Tuning a nanobody against a dioxygenase LigA domain protein

The starting design is a 122-residue nanobody modelled against an extradiol ring-cleavage dioxygenase LigAB LigA subunit domain-containing protein from Comamonadaceae. All structures and binding effects here are computed, and only experiments could confirm them.

Target sequence: MNAIKQAKNHIAKNPFTESAKTFADLVLSLESQEPFRLERLYELDLGDFDLALAMLKEWRLERYYAGKAKLYDFALQLNQLDTTTAQPAETAPTR

Starting nanobody: QVQLAESGGGLVQAGGSLRLSCAASGRGFRLNLMGWFRQAPGKERDFVAGIVFSNNKLYYADSVKGRFTITRDNYKNTLYLQMDSLKPEDTAVYYCKGLYVPDGELFAEFVWGQGTLVTVSS

Structure prediction before any mutation:
Amino acid sequence: MNAIKQAKNHIAKNPFTESAKTFADLVLSLESQEPFRLERLYELDLGDFDLALAMLKEWRLERYYAGKAKLYDFALQLNQLDTTTAQPAETAPTR
Amino acid sequence: QVQLAESGGGLVQAGGSLRLSCAASGRGFRLNLMGWFRQAPGKERDFVAGIVFSNNKLYYADSVKGRFTITRDNYKNTLYLQMDSLKPEDTAVYYCKGLYVPDGELFAEFVWGQGTLVTVSS
């Protein structure tokens, strides 16, 4: 199963939970250079913790995967209603 | 900096109705979602219902579908929970929860209201 897709579905299923916010913030920090406090992962239940680790592994291993952009954009929309230029750092192959 | 204020709780007979309100106040923020949670004595806070403002998607816990209805006013800073066909099991303190983004920030923040007590007698 694709952990990046599963993380997106997890957030979308109920975005009102602390777990969903933890995933959204983690995803935003991966490409935005915002610090993320690792202690937040240890507040997740074990199943959500395992999903977060699997997502991080996939994020590191996948250089160009449309699912990463989709998850990032979804997390960004949940945290900000009006963004025009937010992009993952790896979207431009010329650099 | 953002404050949520719940109102509308009280005592009601089983089968009755109540309408809860949650008013958001403060400056320099945008609300991304708002929702209702409830906490019965000796239990954790459980999700009840909510709305995501960016796409107007409504969410309901299975235990309240068909009985509770989320609405918001045209000013976008007040959320209502219409509770119909109330049961003794609905007795709880109801909390409003909001997710807002302070101006200039990337990460959103949750905020809770102080709660309003709903008691449903049999």

Numbering is sequential along each chain and follows no antibody scheme. The nanobody gathers Leu33, Phe37, Phe47, Val52, Tyr59 and Phe110 around the target's Phe16, which sits in a loop. Its third binding loop, CDR3, pairs Lys97 with target Glu18 and extends past the target's helical Lys21, Asp25 and Leu28. Nanobody Asn32 and Val101 reach another patch around target Leu78 and Asn79. Each candidate is built from and compared with the reference, the best design so far.

Candidate 1. Y59S shrinks a CDR2 tyrosine that rests against target Lys13, Pro15 and Phe16 and hydrogen-bonds to the Ala12 backbone. Predicted binding moves downward, and the swap is dropped. No reliable pose emerges, but serine is probably too short to cover the surface the ring does.

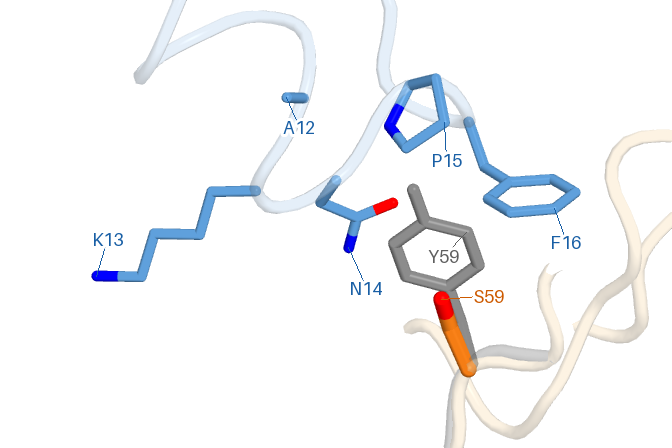
Y59S overlaid on the reference pose, with the old side chain gray, the new one orange and target Ala12 through Phe16 blue. Throughout, dashed lines are the polar contacts of just the one model drawn; a bond that most other predictions lack is treated as absent in the text.

Candidate 2. Y59R replaces the same ring on the target's Phe16 loop with a long, positive side chain. Relative to the reference, modelled binding deteriorates sharply. The new contacts are uncertain. With both serine and arginine falling short, the site seems to prefer a flat aromatic surface.

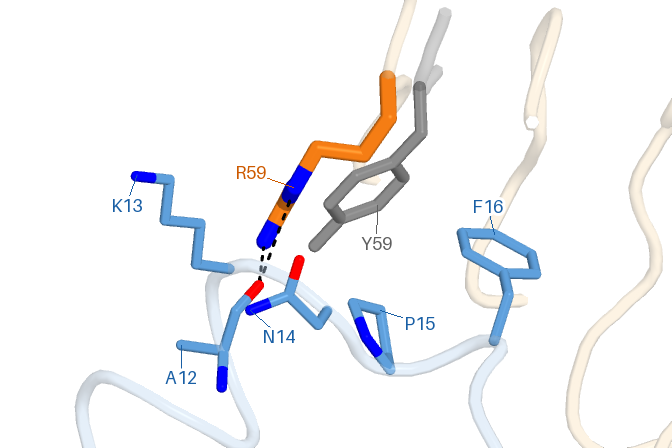
Y59R beside target Ala12, Lys13, Asn14, Pro15 and Phe16.

Candidate 3. Y59G+F107Q removes that tyrosine's side chain and puts glutamine in place of CDR3's Phe107, which lies against target Asp25, Leu28 and Glu34. The predicted grip loosens greatly, leaving no dependable pose. Losing aromatic packing at separate sites is a likely cause, though each swap's share is unknown.

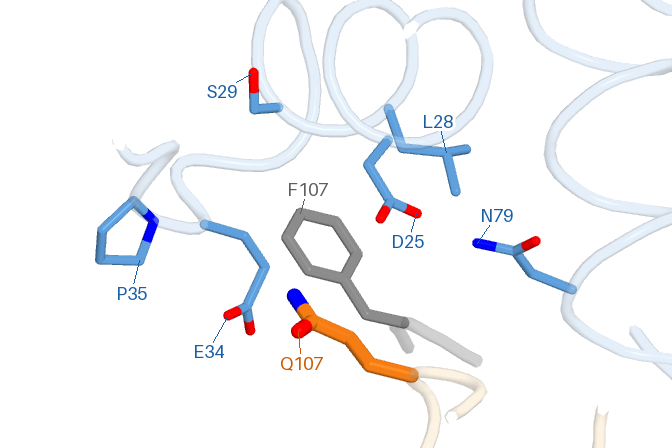
F107Q overlaid on the reference pose, near target Asp25, Leu28 and Glu34.

Candidate 4. A108G takes the methyl group off a CDR3 residue whose backbone hydrogen-bonds to target Lys21. The swap improves predicted binding, and this design becomes the reference. The bond survives while the nanobody repositions: its Val52 reaches target Leu78, its Ser54 bonds to the backbone of target Gln77, and its Leu106 leaves target Glu34. Glycine's small size or flexibility may allow a better fit, even though nanobody Glu105 now approaches the similarly charged Glu34.

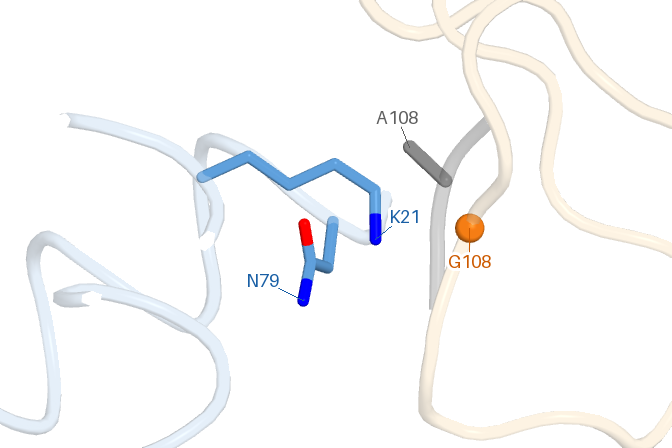
A108G with target Lys21 and Asn79.

Candidate 5. G28N+N32L alters CDR1, where Gly28 has no lasting contact and Asn32 now leans on target Gln80. Computed binding moves in neither direction, so the reference stays. Nanobody Asn28 finds no steady partner, while Leu32 meets target Leu78, Asn79 and Gln80. Contacts elsewhere are both gained and lost, and may roughly cancel.

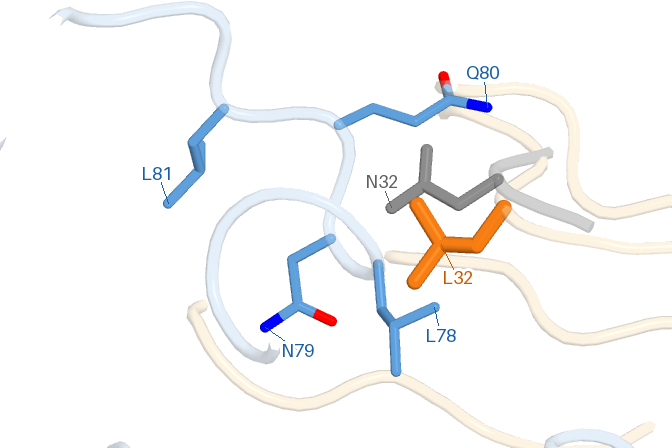
N32L beside target Leu78 through Leu81.

Candidate 6. F107R+G108I replaces the ring lying on target Asp25, Leu28 and Glu34, along with the glycine bonded to target Lys21. Against the reference, predicted binding deteriorates severely, and the nanobody cannot be placed reliably. Arginine might seem suited to the acidic neighbors, but lost ring packing or a bulky, branched isoleucine could outweigh any attraction.

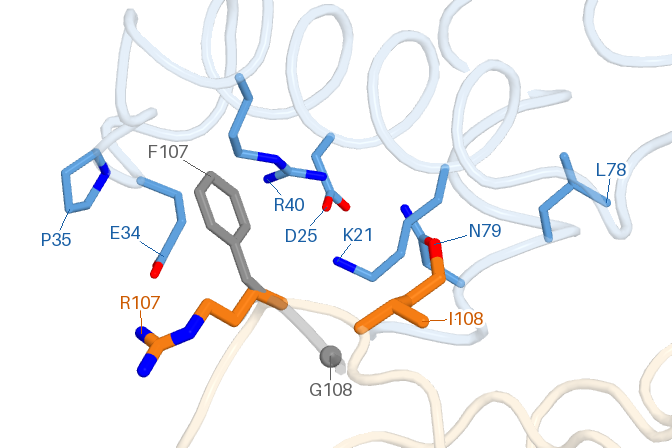
F107R+G108I with target Lys21, Asp25, Glu34 and nearby residues.

Candidate 7. L99W+G108D changes two CDR3 residues that meet target Lys21, Leu99 by packing and Gly108 through its backbone. The modelled grip loosens. In an altered pose, Trp99 touches target Phe16 and Lys21, and Asp108 forms a salt bridge with Lys21 but sits near the target's negative Asp25. Nanobody Phe37 and Lys97 lose their hold on Phe16, so the new contacts may cost more than they return.

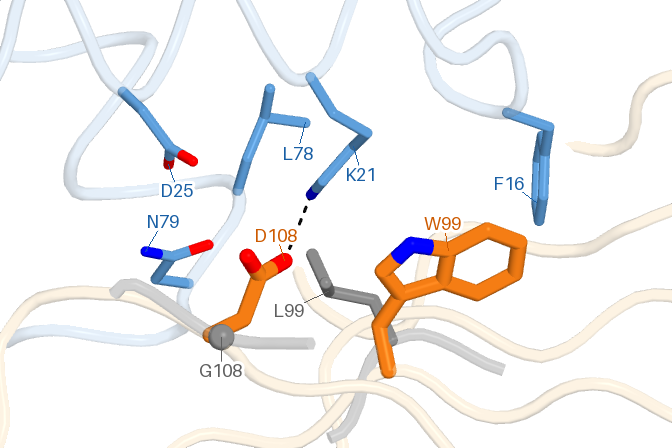
L99W+G108D among target Phe16, Lys21, Asp25, Leu78 and Asn79.

Candidate 8. L106N puts a polar amide where a CDR3 leucine touches target Leu28. The swap weakens predicted binding. Asn106 hydrogen-bonds to target Glu34 and gives up Leu28. That is probably a poor trade, since a hydrogen bond must compete with water, whereas two leucines benefit from hiding each other from it.

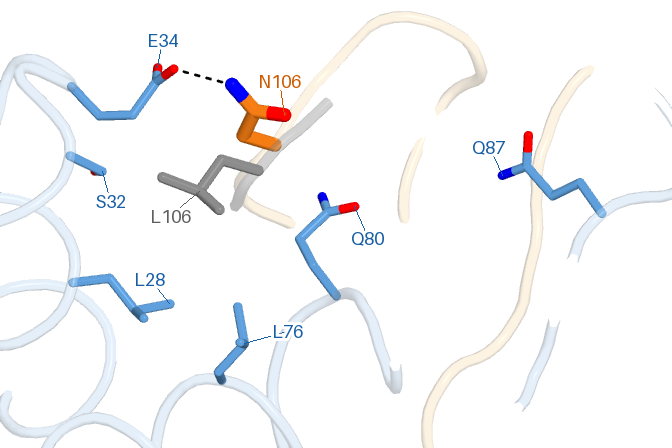
L106N near target Leu28, Ser32 and Glu34.

Candidate 9. V52Y enlarges a CDR2 valine that contacts target Phe16 and Leu78. The direction for computed binding is downward. The nanobody resettles, with Tyr52 hydrogen-bonding to the backbone of target Gln77 and Leu78. However, this position no longer touches Phe16, and nanobody Ser54 loses its bond to Gln77. The rigid ring may be hard to accommodate without displacing useful contacts.

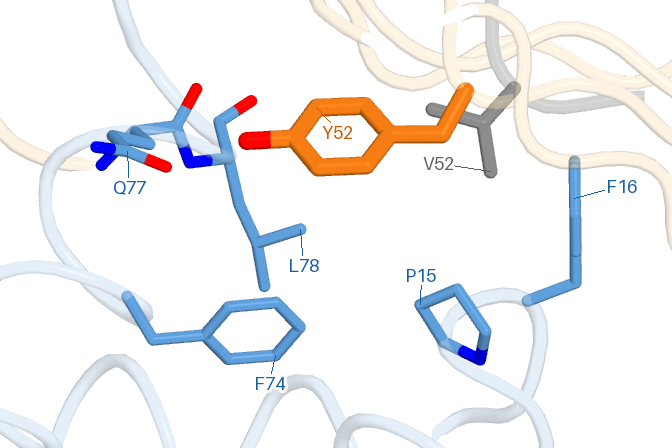
V52Y with target Pro15, Phe16, Phe74, Gln77 and Leu78.

Candidate 10. F107Y adds a hydroxyl to the ring that covers target Asp25, Leu28 and Glu34. Predicted binding persists essentially unchanged, and the reference is kept. As the pose adjusts, Tyr107 retains Asp25 and Glu34, leaves Leu28 and bonds to the backbone of target Pro35. Either aromatic ring appears to serve here.

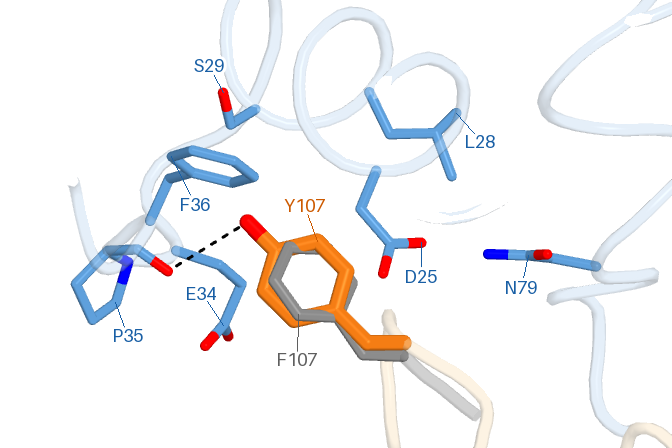
F107Y near target Asp25, Leu28, Glu34 and Pro35.

Candidate 11. G50E+V52G adds an acid at CDR2's Gly50, which only grazes target Phe16, and removes the valine touching target Phe16 and Leu78. The expected grip loosens drastically, with no trustworthy pose to inspect. Glutamate may force a charge against the target's ring, the missing valine may leave a gap, or both.

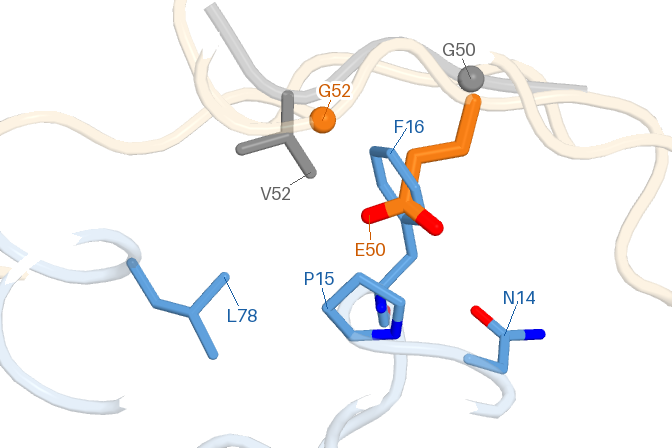
G50E+V52G overlaid on the reference pose, with target Asn14, Pro15, Phe16 and Leu78.

Candidate 12. G35T+F110Q changes CDR1's Gly35, just within reach of target Phe16, and CDR3's Phe110, which spans target Phe16, Thr17, Glu18 and Lys21. The pair greatly weakens modelled binding. The resulting arrangement is uncertain, but threonine could crowd the pocket for Phe16 while glutamine strips away part of its hydrophobic wall.

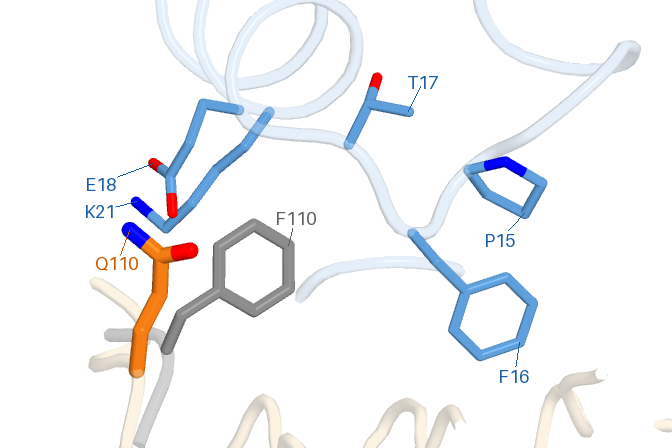
F110Q overlaid on the reference pose, beside target Pro15 through Glu18 and Lys21.

Candidate 13. V52M+P102L lengthens the side chain next to target Phe16 and Leu78 and replaces a CDR3 proline that has no stable contact. Predicted binding moves upward, and both swaps join A108G in the reference. In a shifted pose, Met52 meets target Pro15, Phe74 and Gln77, while nanobody Leu33 and Leu99 pick up target Leu78. Flexible methionine may fit where tyrosine's ring does not. Nanobody Leu102 makes no steady contact, but removing proline could reshape CDR3, so the credit cannot be assigned.

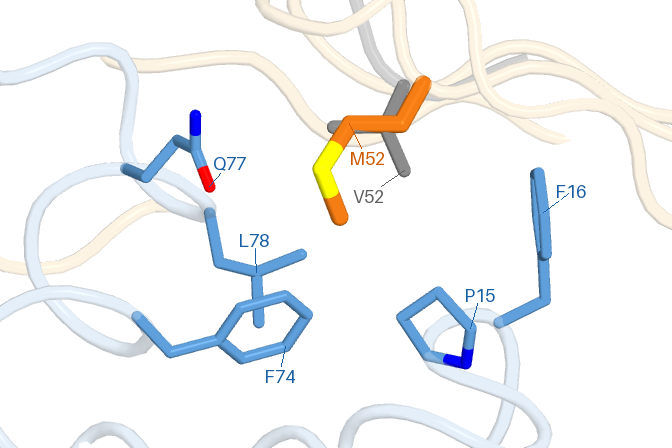
V52M among target Pro15, Phe16, Phe74, Gln77 and Leu78.

Candidate 14. L33Y+F107Q enlarges a CDR1 leucine touching target Pro15, Phe16 and Leu78, and removes the ring over target Asp25, Leu28 and Glu34. Compared with the reference, computed binding deteriorates steeply. No clear pose results. Both candidates carrying F107Q fare badly, yet neither tests it alone, and crowding by tyrosine is also plausible.

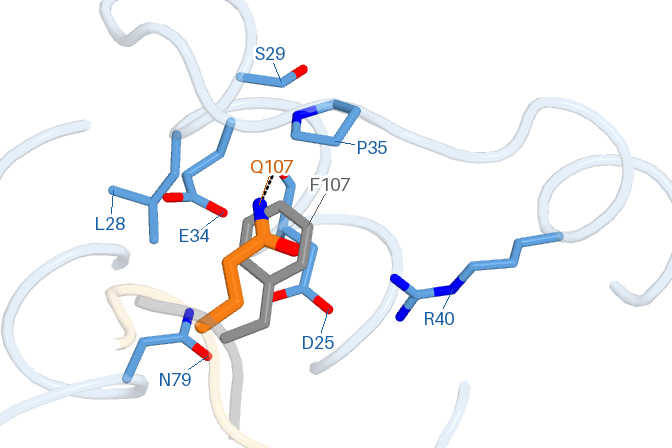
F107Q with target Asp25, Leu28, Glu34 and their neighbors.

Candidate 15. G35V puts a branched side chain on the glycine that lightly brushes target Phe16. The predicted grip loosens dramatically. Although the new contacts cannot be established, this swap stands alone, so the loss belongs to position 35. Glycine probably matters for the room it leaves for the target's ring or for the nanobody's own packing.

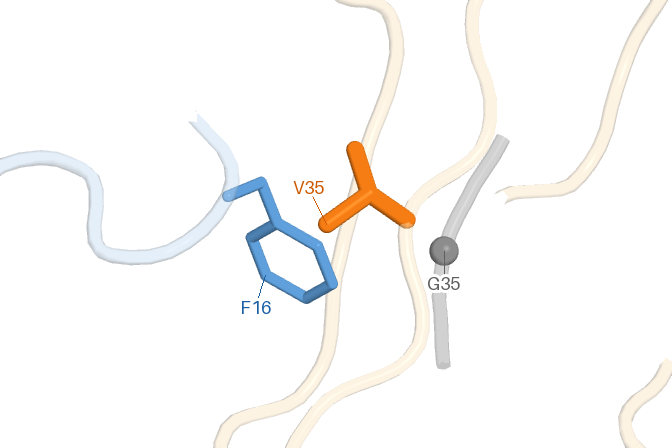
G35V overlaid on the reference pose, next to target Phe16.

Candidate 16. R30G+L99K removes a CDR1 arginine that touches target Gln80 and bonds to its backbone, and replaces the leucine against target Lys21 and Leu78. The pair improves predicted binding and is carried into the reference. Gly30 has no lasting contact, while Lys99 stays against target Lys21 and hydrogen-bonds to target Asn79. Lysine's carbon chain may preserve packing while its tip adds a polar link, though a more flexible CDR1 could also contribute.

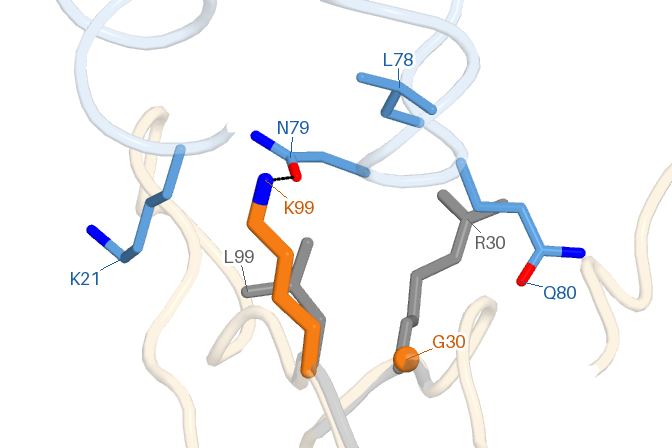
R30G+L99K with target Lys21, Leu78, Asn79 and Gln80.

Candidate 17. N32L+M52V replaces Asn32, now hydrogen-bonded to the backbone of target Gln77 and Leu78, and shortens Met52, which rests on those same residues. Modelled binding moves sharply downward, so neither swap is kept. The pose changes: Leu32 touches target Asn79 and Gln80, Val52 touches target Pro15 and Leu78, and nanobody Val101 loses Asn79. Leucine cannot make asparagine's side-chain hydrogen bonds, which were absent from the reference for candidate 5. That could explain the different outcomes, but so could losing methionine's reach.

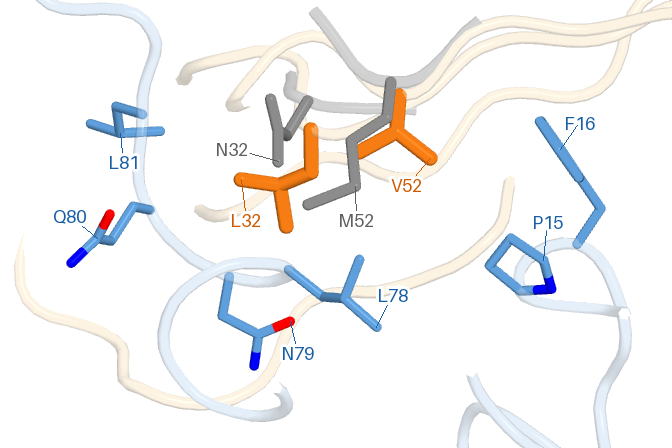
N32L+M52V with the reference nanobody overlaid on the new pose, near target Pro15, Phe16 and Leu78 through Leu81.

The best design overall is candidate 16, carrying R30G+V52M+L99K+P102L+A108G. It is predicted to bind far better than the starting design, and its interface is modelled with confidence.

Final nanobody: QVQLAESGGGLVQAGGSLRLSCAASGRGFGLNLMGWFRQAPGKERDFVAGIMFSNNKLYYADSVKGRFTITRDNYKNTLYLQMDSLKPEDTAVYYCKGKYVLDGELFGEFVWGQGTLVTVSS

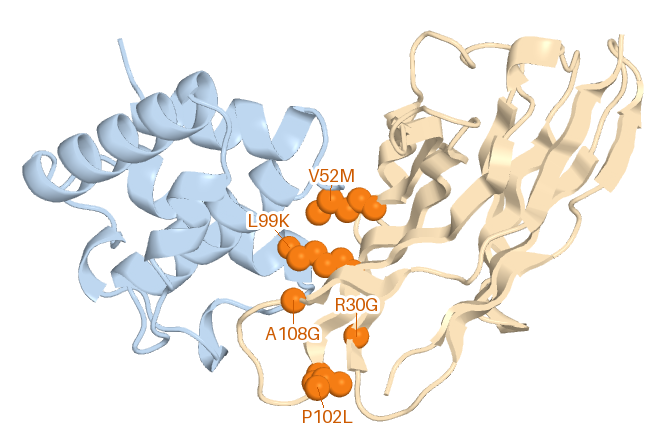
The whole final complex, with the target pale blue, the nanobody pale orange and side chains that differ from the start as orange spheres.

The predictions favor, above all, a binder that surrounds target Phe16 with hydrophobic side chains. Nanobody Leu33, Tyr59, Phe110 and the framework residues Phe37 and Phe47 line that pocket, while Gly35 and perhaps Gly50 leave it room. Lys97 secures the edge by bonding to the Phe16 backbone and pairing with target Glu18.

Along target Lys21 to Glu34, they favor a hydrophobic residue at nanobody position 106, an aromatic ring at 107 and glycine at 108. Against target Gln77 to Gln80, the best model uses hydrogen bonds from Asn32 and Lys99 and packing from Met52 and Val101, although none of those choices is tested in isolation.

The changes to avoid, by these predictions, are adding bulk at the pocket's glycines, stripping out interface rings, placing tyrosine at position 52, and giving up established packing for a new hydrogen bond or salt bridge.